# Design review: a minibinder against carbon monoxide dehydrogenase subunit G

The target, carbon monoxide dehydrogenase subunit G from Brevibacterium: MKSFTLTGASALSPARLRTGLLDPTTWRGQDGVIESTADDALTVSFPLGTQSVPDSLSRFVPADAVLRMEVHTAAEAPVGSPQTAGLRVTVPGAPVMVRVELIAHPTAPAADPADAAEGVGSTLRAHTEIESSVPLFGPVVESALEPVVRSQLTEKFDELADLG

The starting binder, 67 residues long with three helices: SEKEEFIESLKEMIKIVEKSGKNPEFLKALKKVLKMFEDMDDDEEAAEAARSALLIMTLLLQQILQN

Here is the predicted structure of the unmutated complex.
């Protein structure tokens, strides 16, 4: 197992971030297909195309391959309290799992009630765990996954910082 | 053989990542996987494991090239 922690910031409040994670339109905007929804959970699949990869290499990827993401959040936190959520990412048929534990802390208590509703941002922390059970190659596969997963999460955190 | 095909495929990935310049830590990991492929037994269990590794490496390459 490989693990790392990222930190970031967002202009979105912890409550707004929770709402976004559970909103099907967030994921449909990234070509996600919603598999299920619940009060504190959402499962989405993303088709994995091979257009960026030469045909000689695409033969290793099933034509119907998807990335499956399960989102689970804690109940909506009280105003001024941190919000937690978890992401579990798999590729059905591949022996890998990525788990992300997210914590969003409000960045400042609002001095003005109007600002409390709209102006409170978040400090983000993501603890990520990568596990592969590929026989013989598990640890080296985890080592290959880590830099790519870290890069993807870093880009997401940079995007969240730019929303403000 | 199947082992030789897998090694050639991994060498192709390494060339693509080197040319892209995008993720040097992934390139380092790919070279480590290549050494393990070269050292592995040429039997059915090793081939199945190597195919699973290649599936994952190809998906990661795709993520790098898309961005």
């Amino acid at each position: 197992m490989k693990s790392f922690t990222l930190t970031g910031a967002s202009a979105l409040s912890p409550a707004r971030l929770r709402t976004g994670l559970l909103d099907p339109t967030t994921w449909r905007g990234q070509d996600g297909v919603i598999e299920s929804t619940a009060d504190d959970a959402l499962t989405v699949s993303f088709p994995l195309g091979t257009q960026s990869v030469p045909d000689s290499l695409s033969r290793f990827v099933p034509a119907d391959a998807v990335l499956r993401m399960e989102v689970h959040t804690a109940a909506e936190a009280p105003v001024g309290s941190p919000q937690t959520a978890g992401l579990r990412v798999t590729v059905p048929g591949a022996p890998v799992m990525v788990r992300v534990e997210l914590i969003a802390h409000p960045t400042a208590p609002a001095a003005d009630p109007a600002d409390a509703a709209e102006g409170v941002g978040s400090t983000l922390r993501a603890h990520t765990e990568i596990e592969s059970s590929v026989p013989l190659f598990g640890p080296v596969v985890e080592s290959a996954l880590e830099p790519v997963v870290r890069s993807q999460l870093t880009e997401k955190f940079d995007e969240l910082a730019d929303l403000g | 053989s199947e082992k030789e095909e897998f090694i050639e495929s991994l060498k192709e990935m390494i060339k693509i990542v080197e040319k892209s310049g995008k993720n040097p830590e992934f390139l380092k990991a790919l070279k480590k996987v290549l050494k393990m492929f070269e050292d592995m037994d040429d039997d059915e269990e090793a081939a199945e494991a190597a195919r699973s590794a290649l599936l994952i490496m190809t998906l990661l390459l795709q993520q790098i090239l898309q961005n």

The site was largely hydrophobic. On one side, target Leu57 and Phe60 met binder helix 1. On the other, a target helix bearing Phe137, Val140, Ala144, Pro147 and Val148 met helix 2. Binder helix 3 touched both sides and reached the target loop running from Leu48 to Val53.

All structures and binding outcomes described here were computed, not measured. Each round edited the parent sequence, meaning the best binder so far, and its edits were carried forward only where stated.

## Round 1

The edits p.Glu5Arg/p.Phe26Leu/p.Gln62Pro gave a far poorer predicted binder. In the parent sequence, Phe26 lay against target Ala144 and Val148, and Gln62 hydrogen-bonded to the backbone of target Gly49, while Glu5 only grazed target Arg59. The variant could not be placed reliably on the target. Proline may have disrupted helix 3, or leucine may have underfilled the space left by the ring.

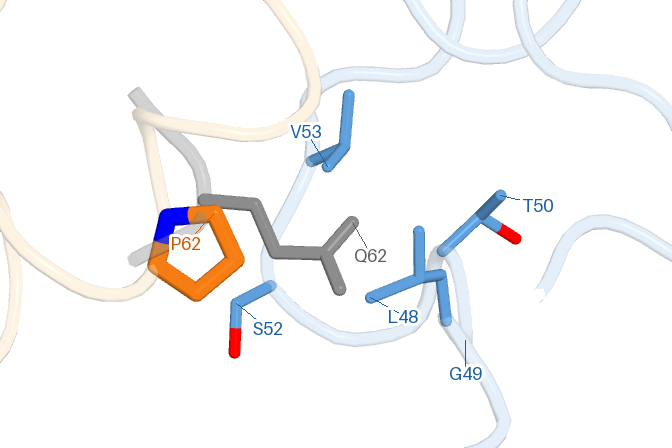
The edit p.Gln62Pro beside target Leu48 to Val53, with the old side chain in gray, the new one in orange and target residues in blue. The close-ups each come from a single predicted structure, whose polar contacts are dashed; a bond that most other predictions lack is treated as absent in the text.

## Round 2

Together, p.Leu60Gly/p.Gln63Trp were predicted to be harmless. Glycine gave up most of the leucine's contact with target Ala144, Leu145 and Val148. Trp63, replacing a barely engaged glutamine, reached target Leu67 and Val148 and hydrogen-bonded to target Gln152. The large ring may have compensated for the missing leucine.

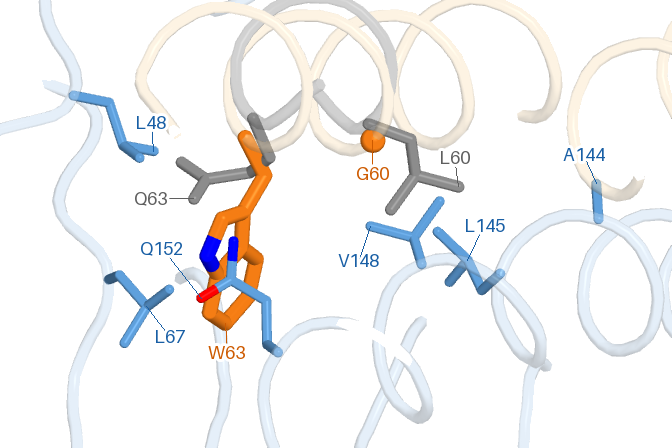
The edits p.Leu60Gly/p.Gln63Trp with target Leu67, Ala144, Leu145, Val148 and Gln152.

## Round 3

A better predicted binder came from p.Ser9Ala/p.Lys32Pro, and it became the parent sequence. Ala9 lost the serine's hydrogen bond to target Arg59 but stayed against target Phe60. Lys32 had skimmed target Val140, whereas Pro32 made no lasting contact. Alanine favors helices and suits an aromatic neighbor, which may have helped, but no new contact explained the gain and neither edit was tested alone.

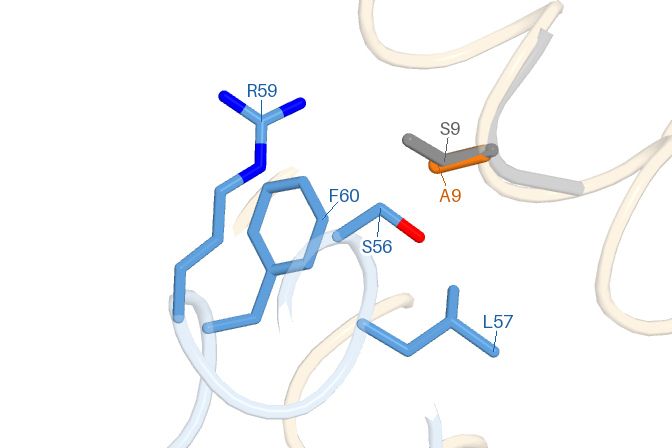
The edit p.Ser9Ala near target Ser56, Leu57, Arg59 and Phe60.

## Round 4

Predicted binding was about the same after p.Leu54Val/p.Leu55Met/p.Gln62Asn. Val54 still met target Phe60, and Met55 extended its reach from target Pro62 to Val61 and Ala94. Where Gln62 had rested on target Val53, Asn62 also hydrogen-bonded to the backbone of target Gly49, Gln51 and Ser52. These additions brought no net benefit, and binder Leu59 lost contact with target Val91.

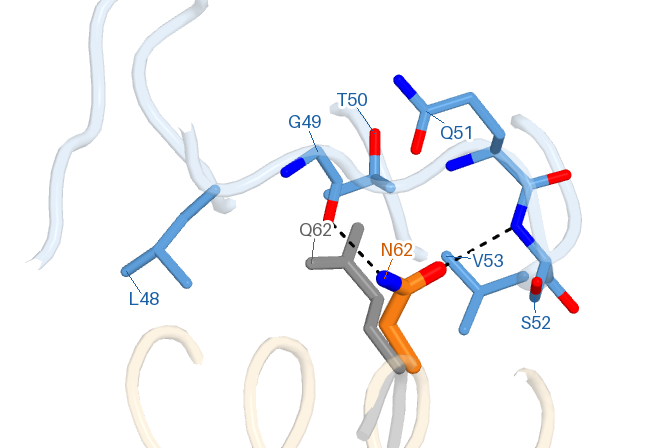
The edit p.Gln62Asn along the target loop from Leu48 to Val53.

## Round 5

The combination p.Phe6Leu/p.Val33Ile/p.Ile64Val was predicted to be helpful and joined the parent sequence. Each position kept its partner: Leu6 met target Phe60, Ile33 target Val140, and Val64 target Val148. All three edits resized a side chain while keeping it hydrophobic, so a better fit is plausible, although none can be credited individually.

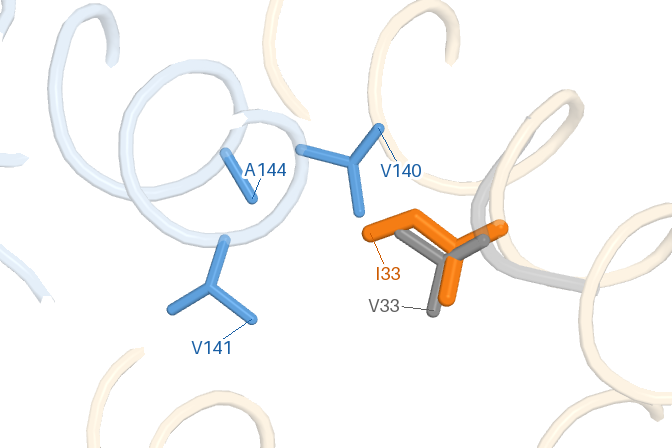
The edit p.Val33Ile with target Val140, Val141 and Ala144.

## Round 6

With p.Phe26Val/p.Ala50Val, the design became a much poorer predicted binder. Phe26 had covered target Ala144 and Val148, but valine scarcely reached the former, and binder Ala29 also lost contact with target Ala144. Val50 met target Phe137 as alanine had. Losing the ring probably loosened helix 2 against the target, though added bulk at position 50 may have contributed.

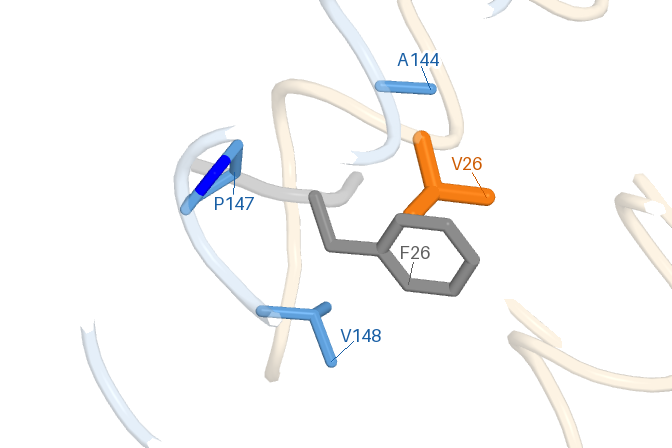
The edit p.Phe26Val opposite target Ala144, Pro147 and Val148.

## Round 7

The pair p.Ala46Leu/p.Leu65Asn was predicted to be very harmful. Binder position 46 only brushed target Leu136 and Phe137 with either side chain, while Asn65 largely gave up the leucine's contact with target Ser52. Asparagine, polar and less suited to a helix, may have weakened the end of helix 3, but a cost from Leu46 could not be excluded.

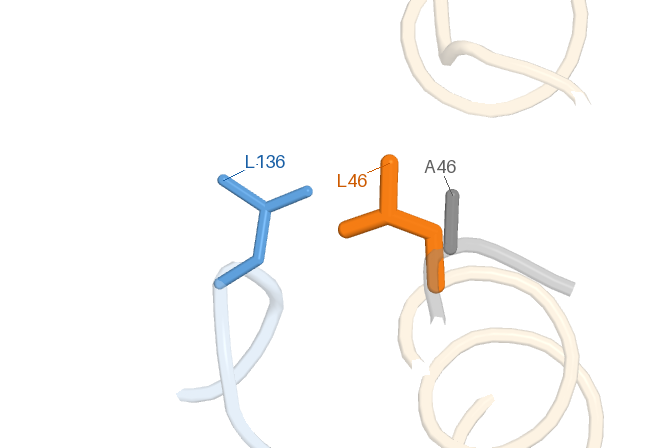
The edit p.Ala46Leu beside target Leu136.

## Round 8

The edits p.Asn23Leu/p.Ala46Asn left predicted binding essentially unchanged. Leu23 lost the asparagine's hydrogen bond to the backbone of target Pro147, but lay against both that proline and target Val148. Position 46 stayed at the fringe of the interface. The hydrogen bond thus seemed dispensable, at least when hydrophobic contact replaced it.

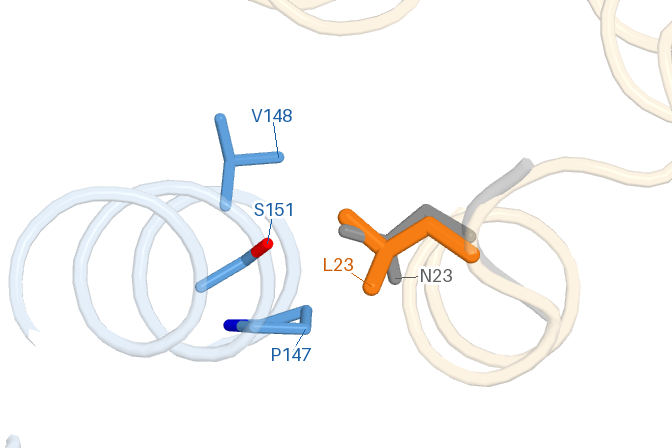
The edit p.Asn23Leu with target Pro147, Val148 and Ser151.

## Round 9

A far poorer predicted binder resulted from p.Ala9Lys/p.Asn23Thr/p.Phe26Tyr. Lys9 kept target Phe60 and added target Leu57, but Thr23 let go of target Pro147 without finding another partner. Tyr26 retained only target Ala144, and both it and binder Val64 lost target Val148. The thinner coverage of this hydrophobic patch may explain the decline.

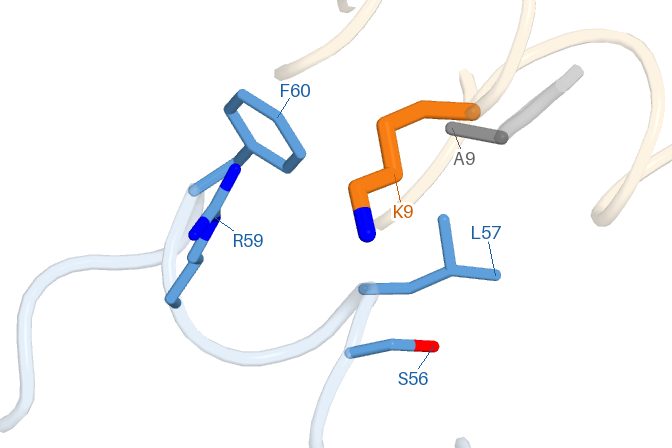
The edit p.Ala9Lys near target Ser56, Leu57, Arg59 and Phe60.

## Round 10

In helix 3, p.Ile56Asn/p.Thr58Met/p.Leu60Ile were predicted to be strongly harmful. Ile56 had sat among target Val96, Val141 and Leu145, and asparagine no longer reached the last of these. Met58 and Ile60 kept the partners of the residues they replaced. Burying a polar amide among hydrophobic side chains was a likely cost, though the other edits may also have disturbed the fit.

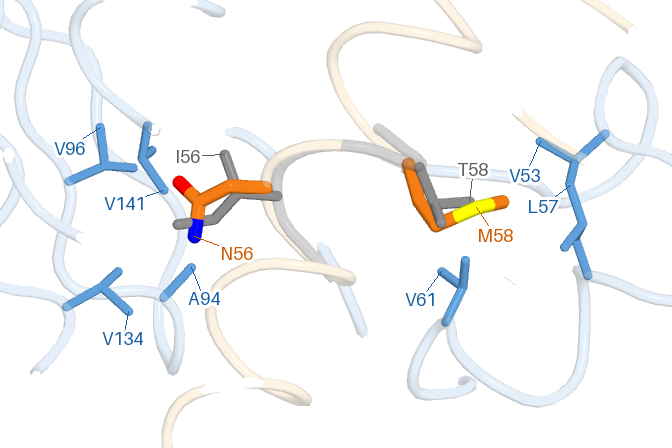
The edits p.Ile56Asn/p.Thr58Met among target Val53, Leu57, Val61, Val96 and Val141.

## Round 11

The variant p.Glu25Gly/p.Asn67Gln was neither a better nor a poorer predicted binder. Gly25 lost most of the glutamate's contact with target Pro147, while the terminal Gln67 turned a glancing contact with target Ser151 into a hydrogen bond. Either both changes mattered little or they offset each other.

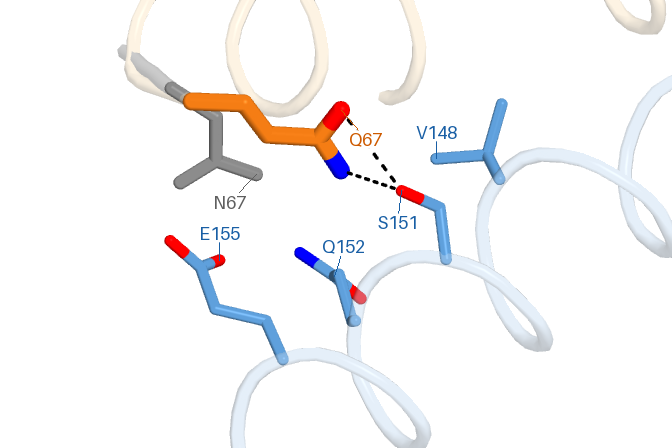
The edit p.Asn67Gln near target Ser151, Gln152 and Glu155.

## Round 12

The set p.Ala46Asn/p.Leu55Met/p.Thr58Val was predicted to be harmless. Asn46 engaged target Leu136 more fully than alanine had. Met55 stayed on target Pro62 while trading target Phe60 for Val61 and Ala94, and Val58 kept target Leu57 and Val61 but lost Val53. As in round 4, methionine appeared to be an adequate hydrophobic substitute for binder Leu55.

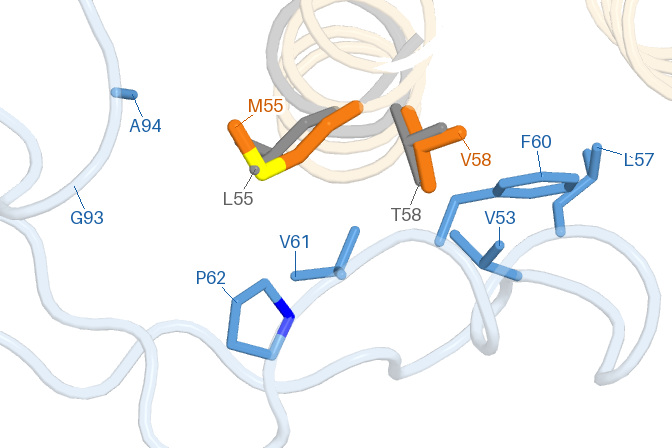
The edits p.Leu55Met/p.Thr58Val with target Leu57, Phe60, Val61, Pro62 and Ala94.

## Round 13

Introducing p.Ala29Leu/p.Arg51Met made a much poorer predicted binder. Leu29 spread beyond target Ala144 to Ser143 and Pro147, while binder Glu25 lost target Pro147 and binder Phe26 lost target Val148. The larger side chain may have wedged helix 2 away from the target. Met51 also lost the arginine's contact with target Phe60, a second possible cost.

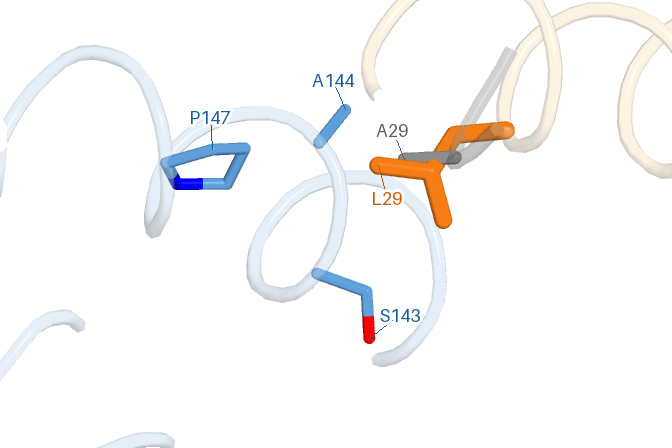
The edit p.Ala29Leu facing target Ser143, Ala144 and Pro147.

## Round 14

The edits p.Leu6Asp/p.Ala9Ser/p.Leu55Asp were predicted to be severely harmful. Both leucines had rested on target Phe60, which the aspartates hardly touched, and binder Leu59 lost target Leu48 and Val91. Ser9 regained its hydrogen bond to target Arg59 without rescuing the design. Carboxylates are costly to remove from water and were probably a poor match for this hydrophobic surface.

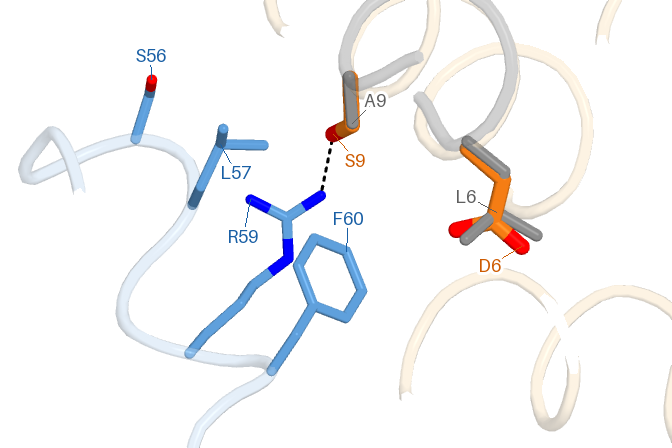
The edits p.Leu6Asp/p.Ala9Ser near target Leu57, Arg59 and Phe60.

## Round 15

Predicted binding held level with p.Glu25Leu/p.Leu55Tyr. Leu25 met target Pro147 as glutamate had. Tyr55 left target Phe60 but lay against target Val61, Pro62, Val91, Gly93 and Ala94, and hydrogen-bonded to the backbone of target Pro92. There appeared to be room for a ring here, although the broader contact brought no evident advantage.

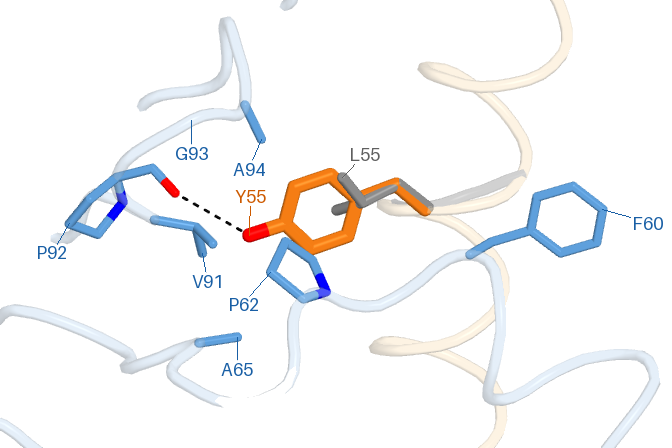
The edit p.Leu55Tyr among target Phe60, Pro62, Val91, Pro92 and Ala94.

## Round 16

The pair p.Phe37Ile/p.Gln63Arg produced a far poorer predicted binder. Ile37 still touched target Phe137, and Arg63 settled against target Gln152, which glutamine had only grazed. The contacts did not clearly explain so large a drop. Losing an aromatic partner for target Phe137 and placing a charge near target Leu48 and Val148 were both possible causes.

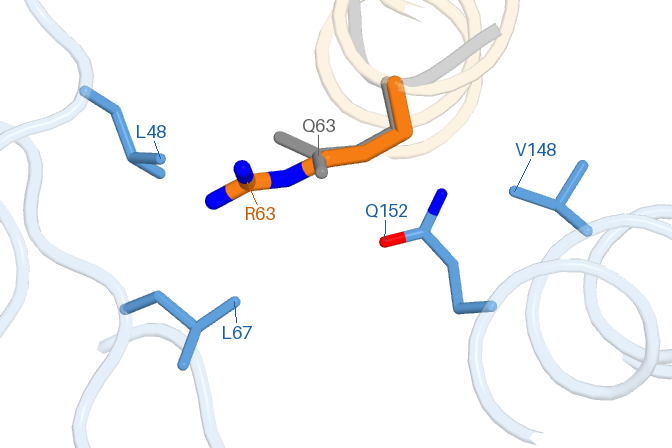
The edit p.Gln63Arg with target Leu48, Leu67, Val148 and Gln152.

## Round 17

The edits p.Leu6Ile/p.Leu54Ile were predicted to be very harmful. Both positions still met target Phe60, so their own contacts offered no explanation. Elsewhere, binder Ala50 lost target Phe137 and binder Leu55 lost target Pro62. Isoleucine branches close to the backbone and may have shifted the helices, but the similarly branched valine had been tolerated at position 54 in round 4.

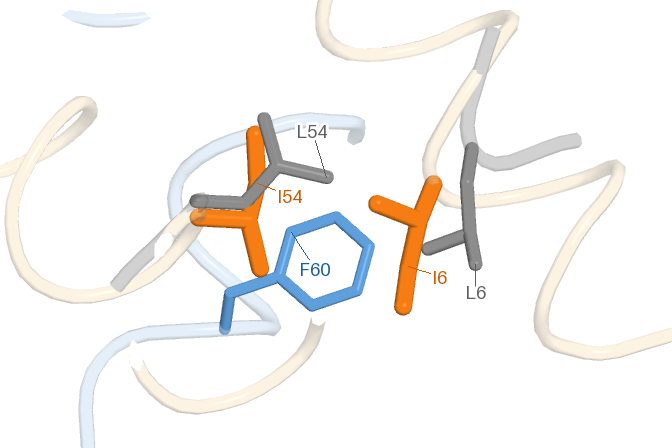
The edits p.Leu6Ile/p.Leu54Ile around target Phe60.

## Round 18

A much poorer predicted binder followed from p.Ala29Phe/p.Leu60His. Phe29 added target Ser143 to its contact with target Ala144, while binder His60 and Phe26 both lost that alanine. Binder Glu25 again lost target Pro147. The resemblance to round 13 suggested crowding at position 29, perhaps compounded by a polar histidine against target Leu145 and Val148.

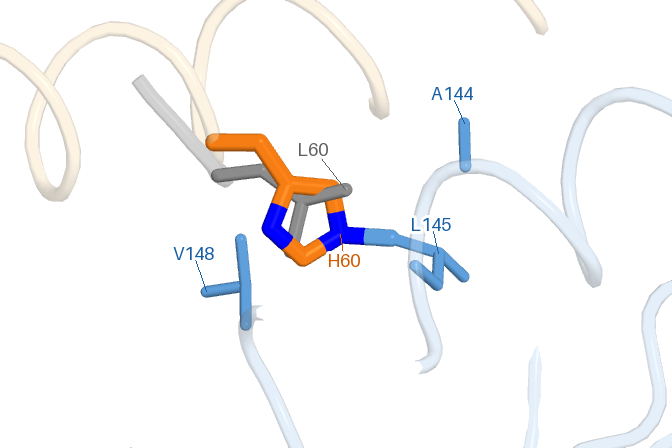
The edit p.Leu60His beside target Ala144, Leu145 and Val148.

## Round 19

Together, p.Phe26Tyr/p.Leu54Ala were predicted to be strongly harmful. Tyr26 kept target Ala144 and Val148, and Ala54 still touched target Phe60, though binder Leu55 lost target Pro62. The contacts left the cause unclear. The added hydroxyl may have suited its nonpolar surroundings poorly, or alanine may have been too small to replace leucine.

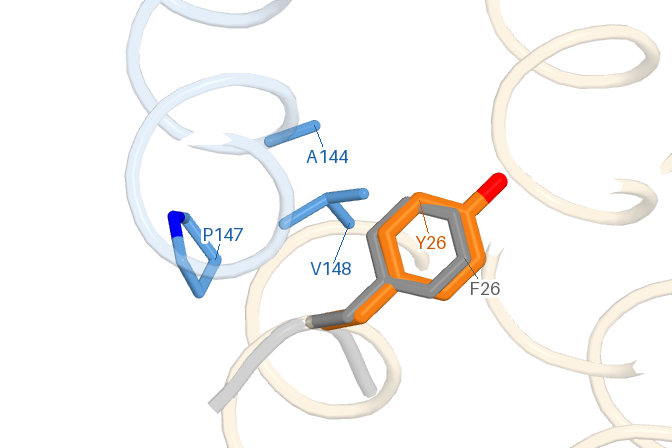
The edit p.Phe26Tyr opposite target Ala144, Pro147 and Val148.

## The final design

The best design arose in round 5 and was a better predicted binder than the start, with a confidently modelled interface. It carried p.Phe6Leu/p.Ser9Ala/p.Lys32Pro/p.Val33Ile/p.Ile64Val.

Its sequence: SEKEELIEALKEMIKIVEKSGKNPEFLKALKPILKMFEDMDDDEEAAEAARSALLIMTLLLQQVLQN

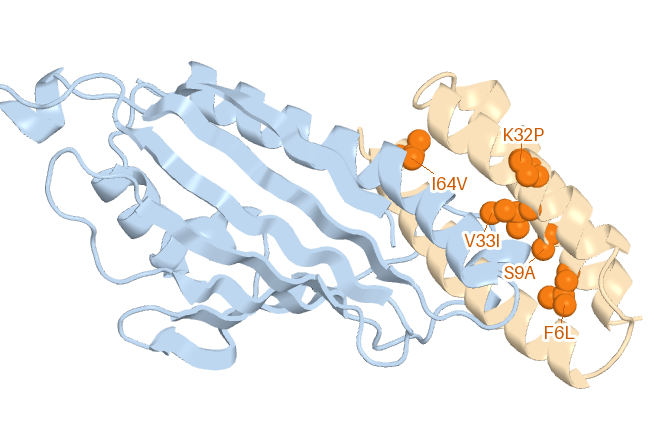
The whole final complex, with the target in pale blue, the binder in pale orange and side chains that differ from the start as orange spheres.

## What this target wants from a binder

The predictions favored hydrophobic side chains of well-matched size on both sides of the site, though every edit came in a group, so preferences at single positions remain inferences. Binder Leu6, Ala9, Arg51, Leu54 and Leu55 surrounded target Phe60. Binder Phe26, Ala29, Ile33, Phe37 and Val64 followed the target helix from Phe137 to Val148, while binder Ile56, Leu59 and Leu60 filled the nonpolar surface between.

In the binder, the predictions favored phenylalanine at 26, since every variant replacing it fared far worse, along with a small residue at 29, a hydrophobic one at 56 and, more tentatively, phenylalanine at 37 and leucine at 6 and 65. Position 55 accepted leucine, methionine or tyrosine, and position 25 was permissive. Removing the Leu60 side chain was tolerated in the company of Trp63.

The predictions argued against aspartate beside target Phe60, bulk at binder position 29, a polar amide at 56 and, possibly, proline at 62. Extra hydrogen bonds brought no evident gain, so the computed results favored preserving hydrophobic fit over adding polar contacts.